Researcher: The target is the Stage 0 sporulation protein A homolog from Natranaerobius, possibly just one domain of it: MKGRILVVDDQAGIRMLIKEVLELESHQVETVSTGEDFFNLLKQDDYDFMIVDLLLPGYAGSELLTELNKYASLSKAMVISGIGCPETREKVKKQGVADYMEKPFDLQTLKEKVQRSLEQITA
The template is an antibody Fv, heavy chain then light: VH: EVQLVESGGGLVQPGGSLRLSCAASGFTYSDYMSHWVRQAPGKGLEWVASIFTELGRTSYADSVKGRFTISADTSKNTAYLQMNSLRAEDTAVYYCARDDFYNSDTRDTLYWGQGTLVTVSS VL: DIQMTQSPSSLSASVGDRVTITCRASQSVYYGVAWYQQKPGKAPKLLIYSNSSLQSGVPSRFSGSRSGTDFTLTISSLQPEDFATYYCQQESDLKWTFGQGTKVEIK

Folding the sequences together gives this model.
Amino acid sequence: MKGRILVVDDQAGIRMLIKEVLELESHQVETVSTGEDFFNLLKQDDYDFMIVDLLLPGYAGSELLTELNKYASLSKAMVISGIGCPETREKVKKQGVADYMEKPFDLQTLKEKVQRSLEQITA
Amino acid sequence: EVQLVESGGGLVQPGGSLRLSCAASGFTYSDYMSHWVRQAPGKGLEWVASIFTELGRTSYADSVKGRFTISADTSKNTAYLQMNSLRAEDTAVYYCARDDFYNSDTRDTLYWGQGTLVTVSS
Amino acid sequence: DIQMTQSPSSLSASVGDRVTITCRASQSVYYGVAWYQQKPGKAPKLLIYSNSSLQSGVPSRFSGSRSGTDFTLTISSLQPEDFATYYCQQESDLKWTFGQGTKVEIK
Repeated sequence: MKGRILVVDDQAGIRMLIKEVLELESHQVETVSTGEDFFNLLKQDDYDFMIVDLLLPGYAGSELLTELNKYASLSKAMVISGIGCPETREKVKKQGVADYMEKPFDLQTLKEKVQRSLEQITA
Repeated sequence: EVQLVESGGGLVQPGGSLRLSCAASGFTYSDYMSHWVRQAPGKGLEWVASIFTELGRTSYADSVKGRFTISADTSKNTAYLQMNSLRAEDTAVYYCARDDFYNSDTRDTLYWGQGTLVTVSS
Repeated sequence: DIQMTQSPSSLSASVGDRVTITCRASQSVYYGVAWYQQKPGKAPKLLIYSNSSLQSGVPSRFSGSRSGTDFTLTISSLQPEDFATYYCQQESDLKWTFGQGTKVEIK
């Protein structure tokens, strides 16, 4: 299943990696670097899935997910987190995100998690 | 301690070639972006080339396309700029920059070297 | 390609002055703008990334903002160590574009 995906991460390398890999899988991928641009797009467009960096400038961890939940179901989001954040994993599971992925990540794992999450949304 | 050290600069005649190196140390990840930026004497910053090692993608400024080649040897943790058909207007200090974008321990992932001087003169 | 038009090209100011430097992008920029400080003989130093995020160790008198395709660096109270040249920079498709630079000189 192919989807329209919005990605927010302040690191250009992460945005480029995710966009190129998922576009090879025929997804439509838009990337932004700031929370402002991310939420502006969510207010104006529908996306099938979102990939969200929790280390985004201007947000502290769970604040980003709380804000996101005002605009979209967290079941349509995968969280990317930094190394060594077990509390973050527990929190995102309890908040109902579709999945999480730690940096650094394997490209095959990225593809599989996105595909699985999209299948669950449409089921 | 993370460091970037450029080398390979020097004096060369027009039409000549040089290879610049950007040796990195103290970095954990082999997948990164590397950039070359130059500055002619008394002038502003000019981007030259970039490489994304994971995807094997390269990009060049129009002023150097076809003459310069950026590459990386991840086993040596070193990026290169091969400069051919050099012209007087290529005279500049050449800086390398590296984005270690997998380093999630800090938000400071971009590092700069101190530059190497290239002089193209008859 | 996206062009970054930076103004002014130079300015003179006194310690304590508020200084504003502007960059205009020739088209929409989705990845944000960075601002650099450069002193003679030194590599550029990143001050601001993603339009308004302050780099670690950079004093809070530096701030950045965006309005449409106009990007602004502000120094709220100029200090002696702030006399330098400033550059804006954007990235698109693995290409960097710098503004022409703004030299901030002591009056």
Where does this antibody sit, and how far can the answers be trusted?

Modeller: Residues are numbered straight along each chain as shown. The site centres on the target's helix around Met16, Leu17 and Glu20, with loops on either side. On the heavy chain, Met33, Phe52, Glu54 and Leu55 cover that helix and its start. Arg57 forms a salt bridge with target Glu20, Phe101 reaches Gln11, Gly13 and Ile14, and Tyr29 and Tyr102 meet Pro104. Ser104 and Arg107 bond to the backbone of target Ile83 and Leu55. On the light chain, Tyr31 lies by target Arg15 and Thr31, Tyr49 by Pro57 and Leu94 by Met16, while Arg66 pairs with the acidic Glu36 and Asp37. All of this, including every effect on binding, is estimated from modelled structures and has not been tested by experiment.

Researcher: Take light Y31F + L94F. Tyr31 packs against target Arg15 and Thr31, hydrogen-bonds to Thr31 through its side chain and to Ser33 through its backbone; Leu94 packs on Met16. How does the variant fare against the template?

Modeller: Much worse, by the prediction, so the template stays. The model finds no placement it trusts for either phenylalanine. Y31F removes the hydroxyl, and with it the side-chain hydrogen bond to Thr31, which may contribute. The two changes came together, so neither can be blamed alone.

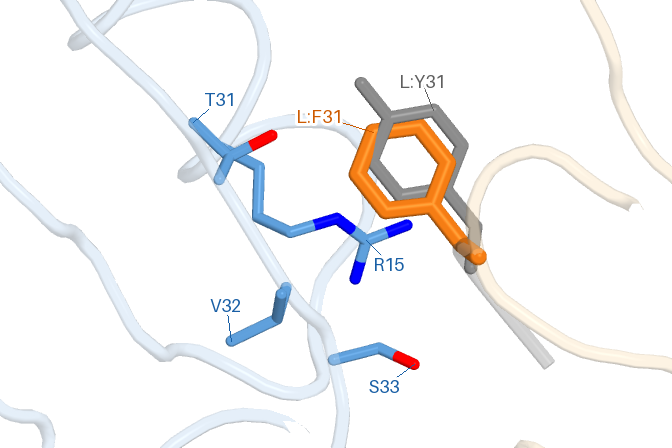
Light Y31F laid onto the earlier pose, with the old side chain in gray, the new one in orange and target Arg15, Thr31, Val32 and Ser33 in blue. These views use one predicted model apiece and draw its polar contacts as dashes; the text goes by what most predictions agree on, which may be fewer bonds.

Researcher: After heavy R57Y + F101N, how well does the antibody bind? Arg57 has its salt bridge with target Glu20, and Phe101 packs on Gly13 and Ile14 while its backbone bonds to Gln11.

Modeller: Probably far less well than before, and the template is unchanged. Again there is no reliable pose. Tyrosine cannot replace arginine's positive charge opposite Glu20, and asparagine is a polar stand-in for a greasy ring. Either loss could matter; the pair doesn't say which does.

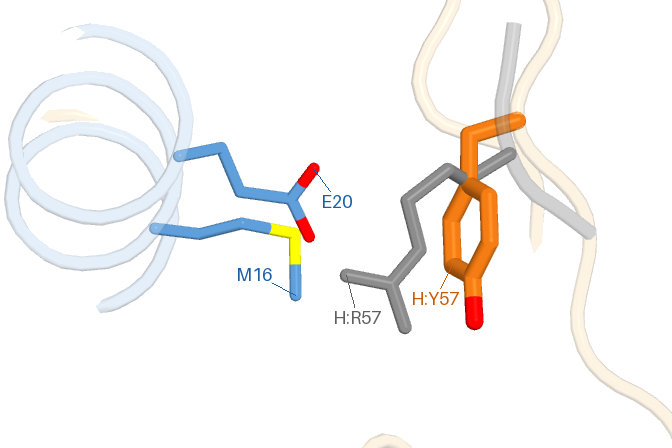
Heavy R57Y laid onto the earlier pose, with target Met16 and Glu20.

Researcher: What's the verdict on light S53F? Ser53 only grazes target Pro57.

Modeller: Favourable: predicted binding improves greatly, and this variant becomes the template. Phe53 now packs on Pro57 and Gly58. The likely reason is that a broad aromatic ring covers a nonpolar patch that serine is too small and polar to use.

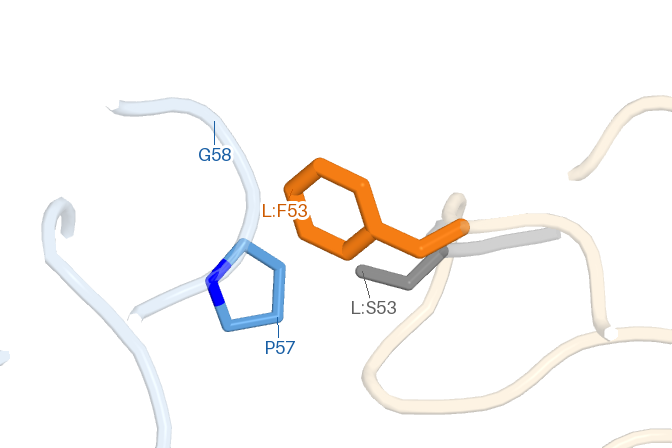
Light S53F beside target Pro57 and Gly58.

Researcher: If light L94P were made, would binding suffer? Leu94 packs on target Met16.

Modeller: Yes, binding is predicted to weaken, so the template stays. Yet Pro94 still packs on Met16, and heavy Met33 even gains contact with that residue. The contacts don't explain the drop. Proline's stiffness may suit this loop poorly, but that is only a guess.

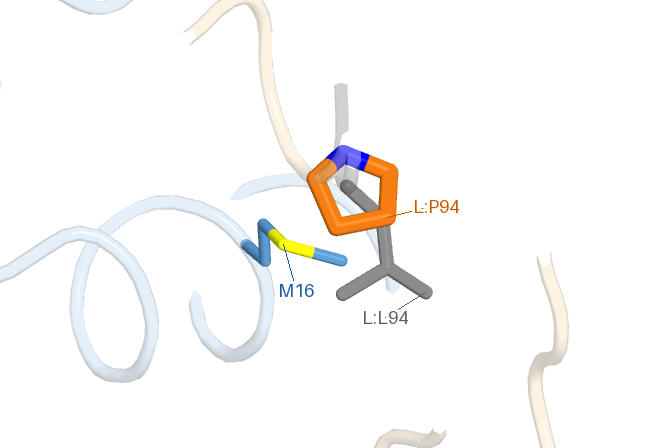
Light L94P beside target Met16.

Researcher: Would light Y31W bind less well than the template? Tyr31 now packs on target Val32 as well as Arg15 and Thr31, and keeps both hydrogen bonds.

Modeller: Yes, far less well, according to the model, and the template holds. Trp31 still hydrogen-bonds to Thr31 and Ser33, but it packs only on Arg15. Nearby, light Glu91 loses its salt bridge with Arg15. The bulkier ring may be crowding this spot.

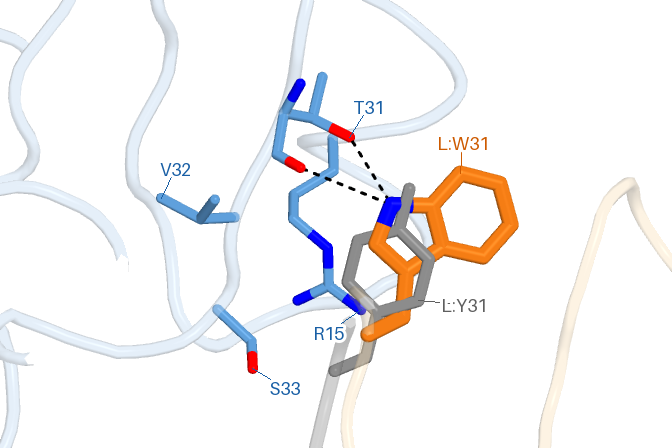
Light Y31W with target Arg15, Thr31, Val32 and Ser33.

Researcher: Is heavy F101L + light F53L worse at binding than the template? Phe101 sits on target Gly13 and Ile14 with a backbone bond to Gln11, and Phe53 covers Pro57 and Gly58.

Modeller: Yes, much worse, as predicted, and the template is kept. Neither leucine gets a dependable placement. Both changes swap a flat aromatic ring for a smaller, branched side chain, which probably covers less of the target. How the damage divides between the two positions is unknown.

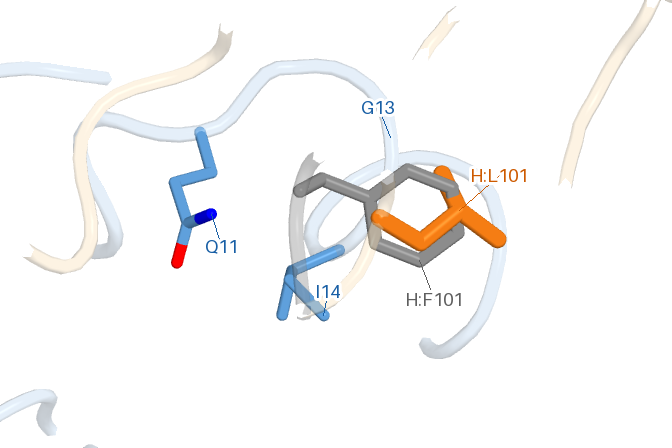
Heavy F101L with target Gln11, Gly13 and Ile14.

Researcher: How does heavy D105R fare against the template? Asp105 barely reaches target Ile83.

Modeller: About equally, on the prediction, so the template carries on unchanged. Arg105 makes no lasting contact with the target. Elsewhere, heavy Met33 loses Gly13, and the backbone bond to Ser33 passes from light Tyr31 to light Gly32. Reversing the charge probably matters little because the side chain has no firm partner either way.

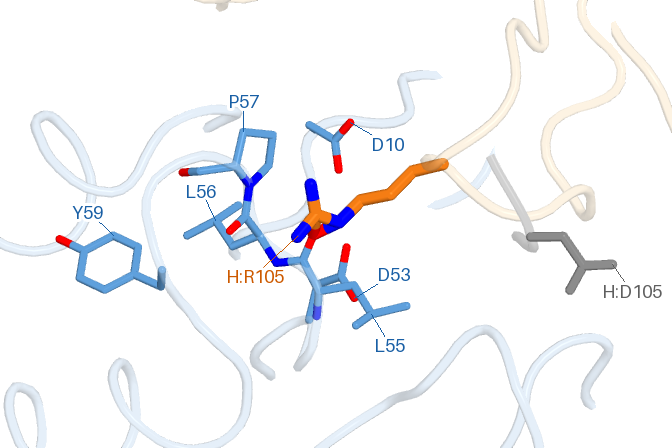
Heavy D105R, with the old antibody laid onto the new pose, near target Asp10, Asp53, Leu55, Leu56, Pro57 and Tyr59.

Researcher: After heavy Y102L, how well does the antibody bind? Tyr102 packs on target Ile14, Lys103, Pro104 and Phe105.

Modeller: Probably less well than before, and the template stays. Leu102 keeps only Pro104. Heavy Arg107 picks up a hydrogen bond to Gln11 and a salt bridge with Asp53, but it also comes close to Lys103, which carries the same charge. The likeliest cause is the lost aromatic surface, which the new polar contacts don't seem to repay.

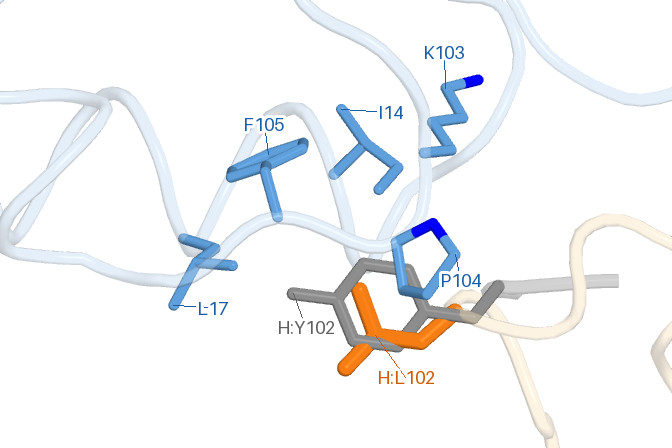
Heavy Y102L with target Ile14, Leu17, Lys103, Pro104 and Phe105.

Researcher: What's the verdict on light F53N? Phe53 packs on target Pro57 and Gly58.

Modeller: Unfavourable, with weaker predicted binding; the template is retained. Asn53 still touches Pro57 but leaves Gly58. Light Tyr31 also loses its packing on Thr31, and light Tyr49 its packing on Pro57. A small polar side chain is probably a poor match for this nonpolar patch.

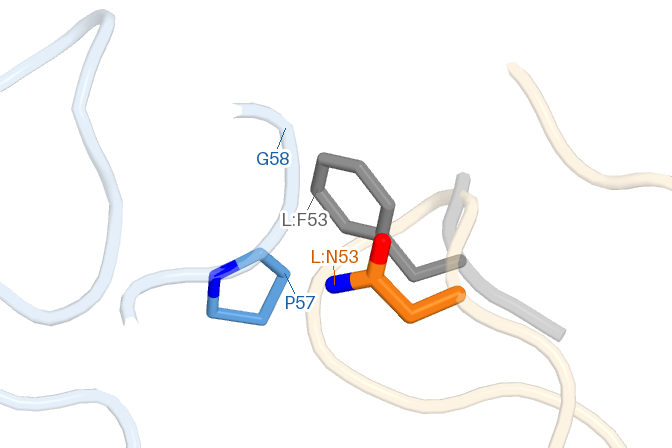
Light F53N beside target Pro57 and Gly58.

Researcher: If heavy L55V were made, would binding suffer? Leu55 packs on target Leu17 and Glu20.

Modeller: Yes, severely, in the model's estimate, so the template stands. Val55 has no stable contact with the target, and neighbouring Phe52 loses Gly13. Valine is just as greasy but shorter, so the problem is probably reach.

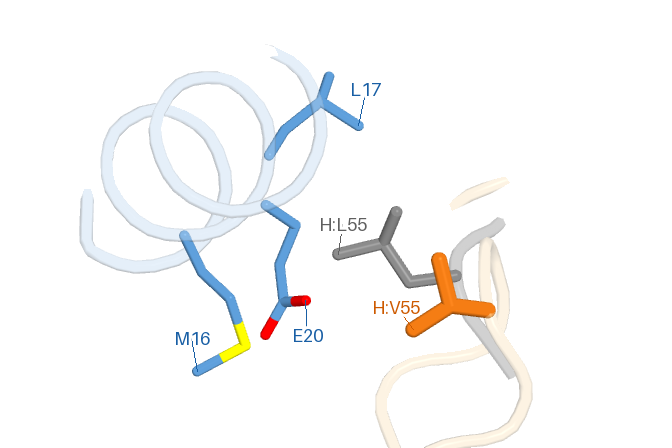
Heavy L55V with target Met16, Leu17 and Glu20.

Researcher: Would light Y31S bind less well than the template? Tyr31 packs on target Arg15, Thr31 and Val32, with a side-chain bond to Thr31 and a backbone bond to Ser33.

Modeller: No, it is predicted to bind better, and it becomes the template. Ser31 gives up the packing and the bond to Thr31, keeping only the backbone bond to Ser33. Its neighbour, light Tyr30, gains backbone bonding to Ser33 and packs on Asp37. Perhaps a small residue at 31 leaves room for Tyr30 to settle in.

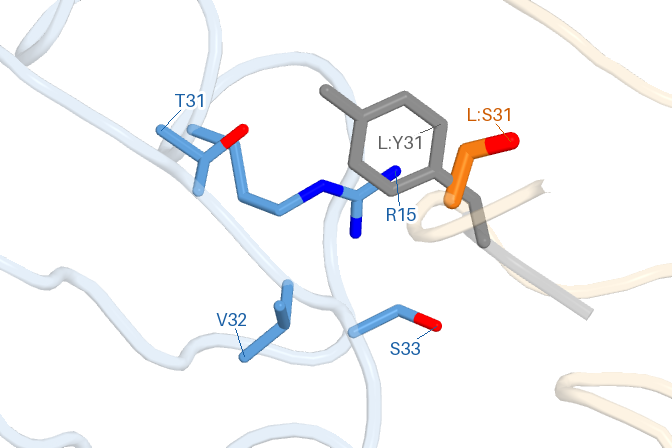
Light Y31S with target Arg15, Thr31, Val32 and Ser33.

Researcher: Is heavy Y29I + light F53T worse at binding than the template? Tyr29 packs on target Pro104, and Phe53 on Pro57 and Gly58.

Modeller: Yes, far worse, by the prediction, and the template remains. Ile29 holds no steady contact, and Thr53 keeps Pro57 but not Gly58. Heavy Tyr102 gains Leu17 and a side-chain bond to the backbone of Phe105. Against that, Glu54 loses Leu17, Leu55 loses Met16, and Ser104 loses its bond to Ile83. Both changes remove an aromatic ring, a plausible cause, though their shares can't be separated.

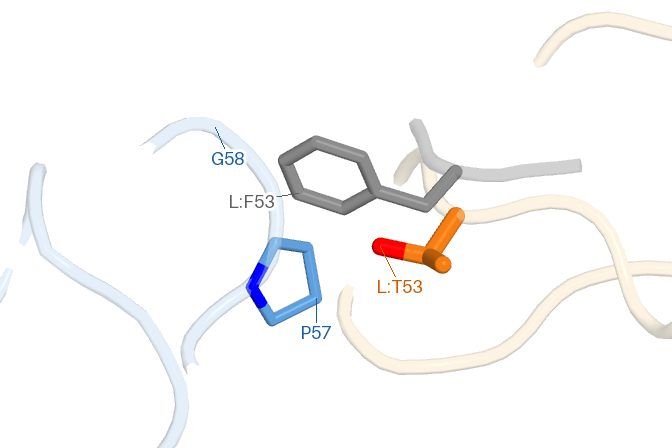
Light F53T beside target Pro57 and Gly58.

Researcher: How does heavy D108N fare against the template? Asp108 has no steady contact with the target.

Modeller: About equally, as far as the model can tell, so the template doesn't change. Asn108 makes no steady contact either. The change removes a negative charge, but with no target residue in reach, little difference would be expected.

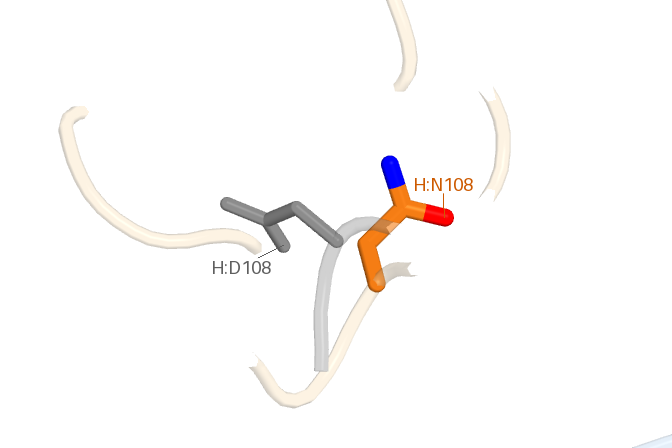
Heavy D108N, with no target residue close enough to draw.

Researcher: After heavy E54I + Y102W, how well does the antibody bind? Glu54 packs on target Leu17 and Leu107, and Tyr102 on Ile14 and Pro104.

Modeller: Probably better than before, so this variant becomes the template. Ile54 packs on the same two leucines. Trp102 keeps Ile14 and Pro104 and adds Leu17, Lys103 and Phe105, while heavy Leu55 loses Met16. A greasy side chain facing leucines and a wider ring over a mixed patch both make sense, but the gain belongs to the pair.

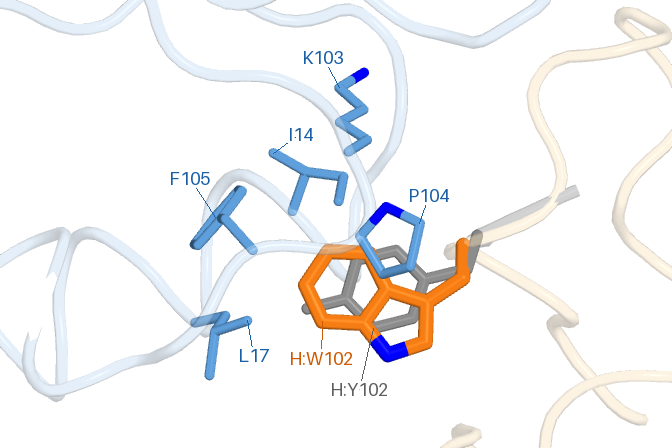
Heavy Y102W with target Ile14, Leu17, Lys103, Pro104 and Phe105.

Researcher: Which design stands as the best overall, and how does it compare with the start?

Modeller: That last variant, carrying light S53F and Y31S plus heavy E54I and Y102W. It is predicted to bind far better than the starting antibody, with a confidently modelled interface.
The best design, heavy chain then light: VH: EVQLVESGGGLVQPGGSLRLSCAASGFTYSDYMSHWVRQAPGKGLEWVASIFTILGRTSYADSVKGRFTISADTSKNTAYLQMNSLRAEDTAVYYCARDDFWNSDTRDTLYWGQGTLVTVSS VL: DIQMTQSPSSLSASVGDRVTITCRASQSVYSGVAWYQQKPGKAPKLLIYSNSFLQSGVPSRFSGSRSGTDFTLTISSLQPEDFATYYCQQESDLKWTFGQGTKVEIK

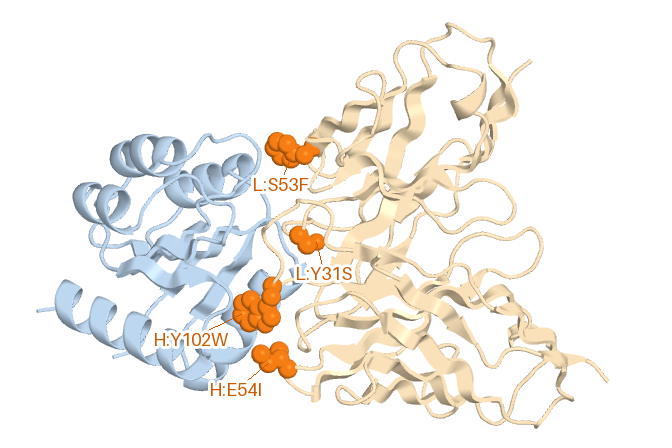
The whole final complex, target in pale blue and antibody in pale orange, with the side chains that differ from the start as orange spheres.

Researcher: So what does this target want from a binder?

Modeller: The predictions favor a greasy core with charges at its edge. Over the helix, heavy 55 needs leucine's length, since valine falls well short. Heavy 54 can be isoleucine, facing Leu17 and Leu107, though it was tried only alongside Y102W. Heavy 102 wants a broad aromatic: leucine is worse than tyrosine, and tryptophan appears in the better pair.

Light 53 has the clearest preference. Phenylalanine on Pro57 and Gly58 far outdoes serine and also beats asparagine; leucine and threonine appear only in pairs that do badly. Light 31 favors small serine over tyrosine, and tryptophan is much worse. At light 94, leucine on Met16 is preferred to proline.

Other advice is less certain. Keeping aromatics at heavy 29 and 101, and arginine at heavy 57 opposite Glu20, looks prudent, but those positions were changed only in pairs. Light Arg66, beside Glu36 and Asp37, is untested but has the right charge. Light Asp93 sits near Glu20, which has the same charge, so it may be worth revisiting. Heavy 105 and 108 seem tolerant of the changes tried.

What to avoid, then, is shortening the greasy side chains that cover the helix, putting small polar residues against Pro57 and Gly58, and crowding light 31.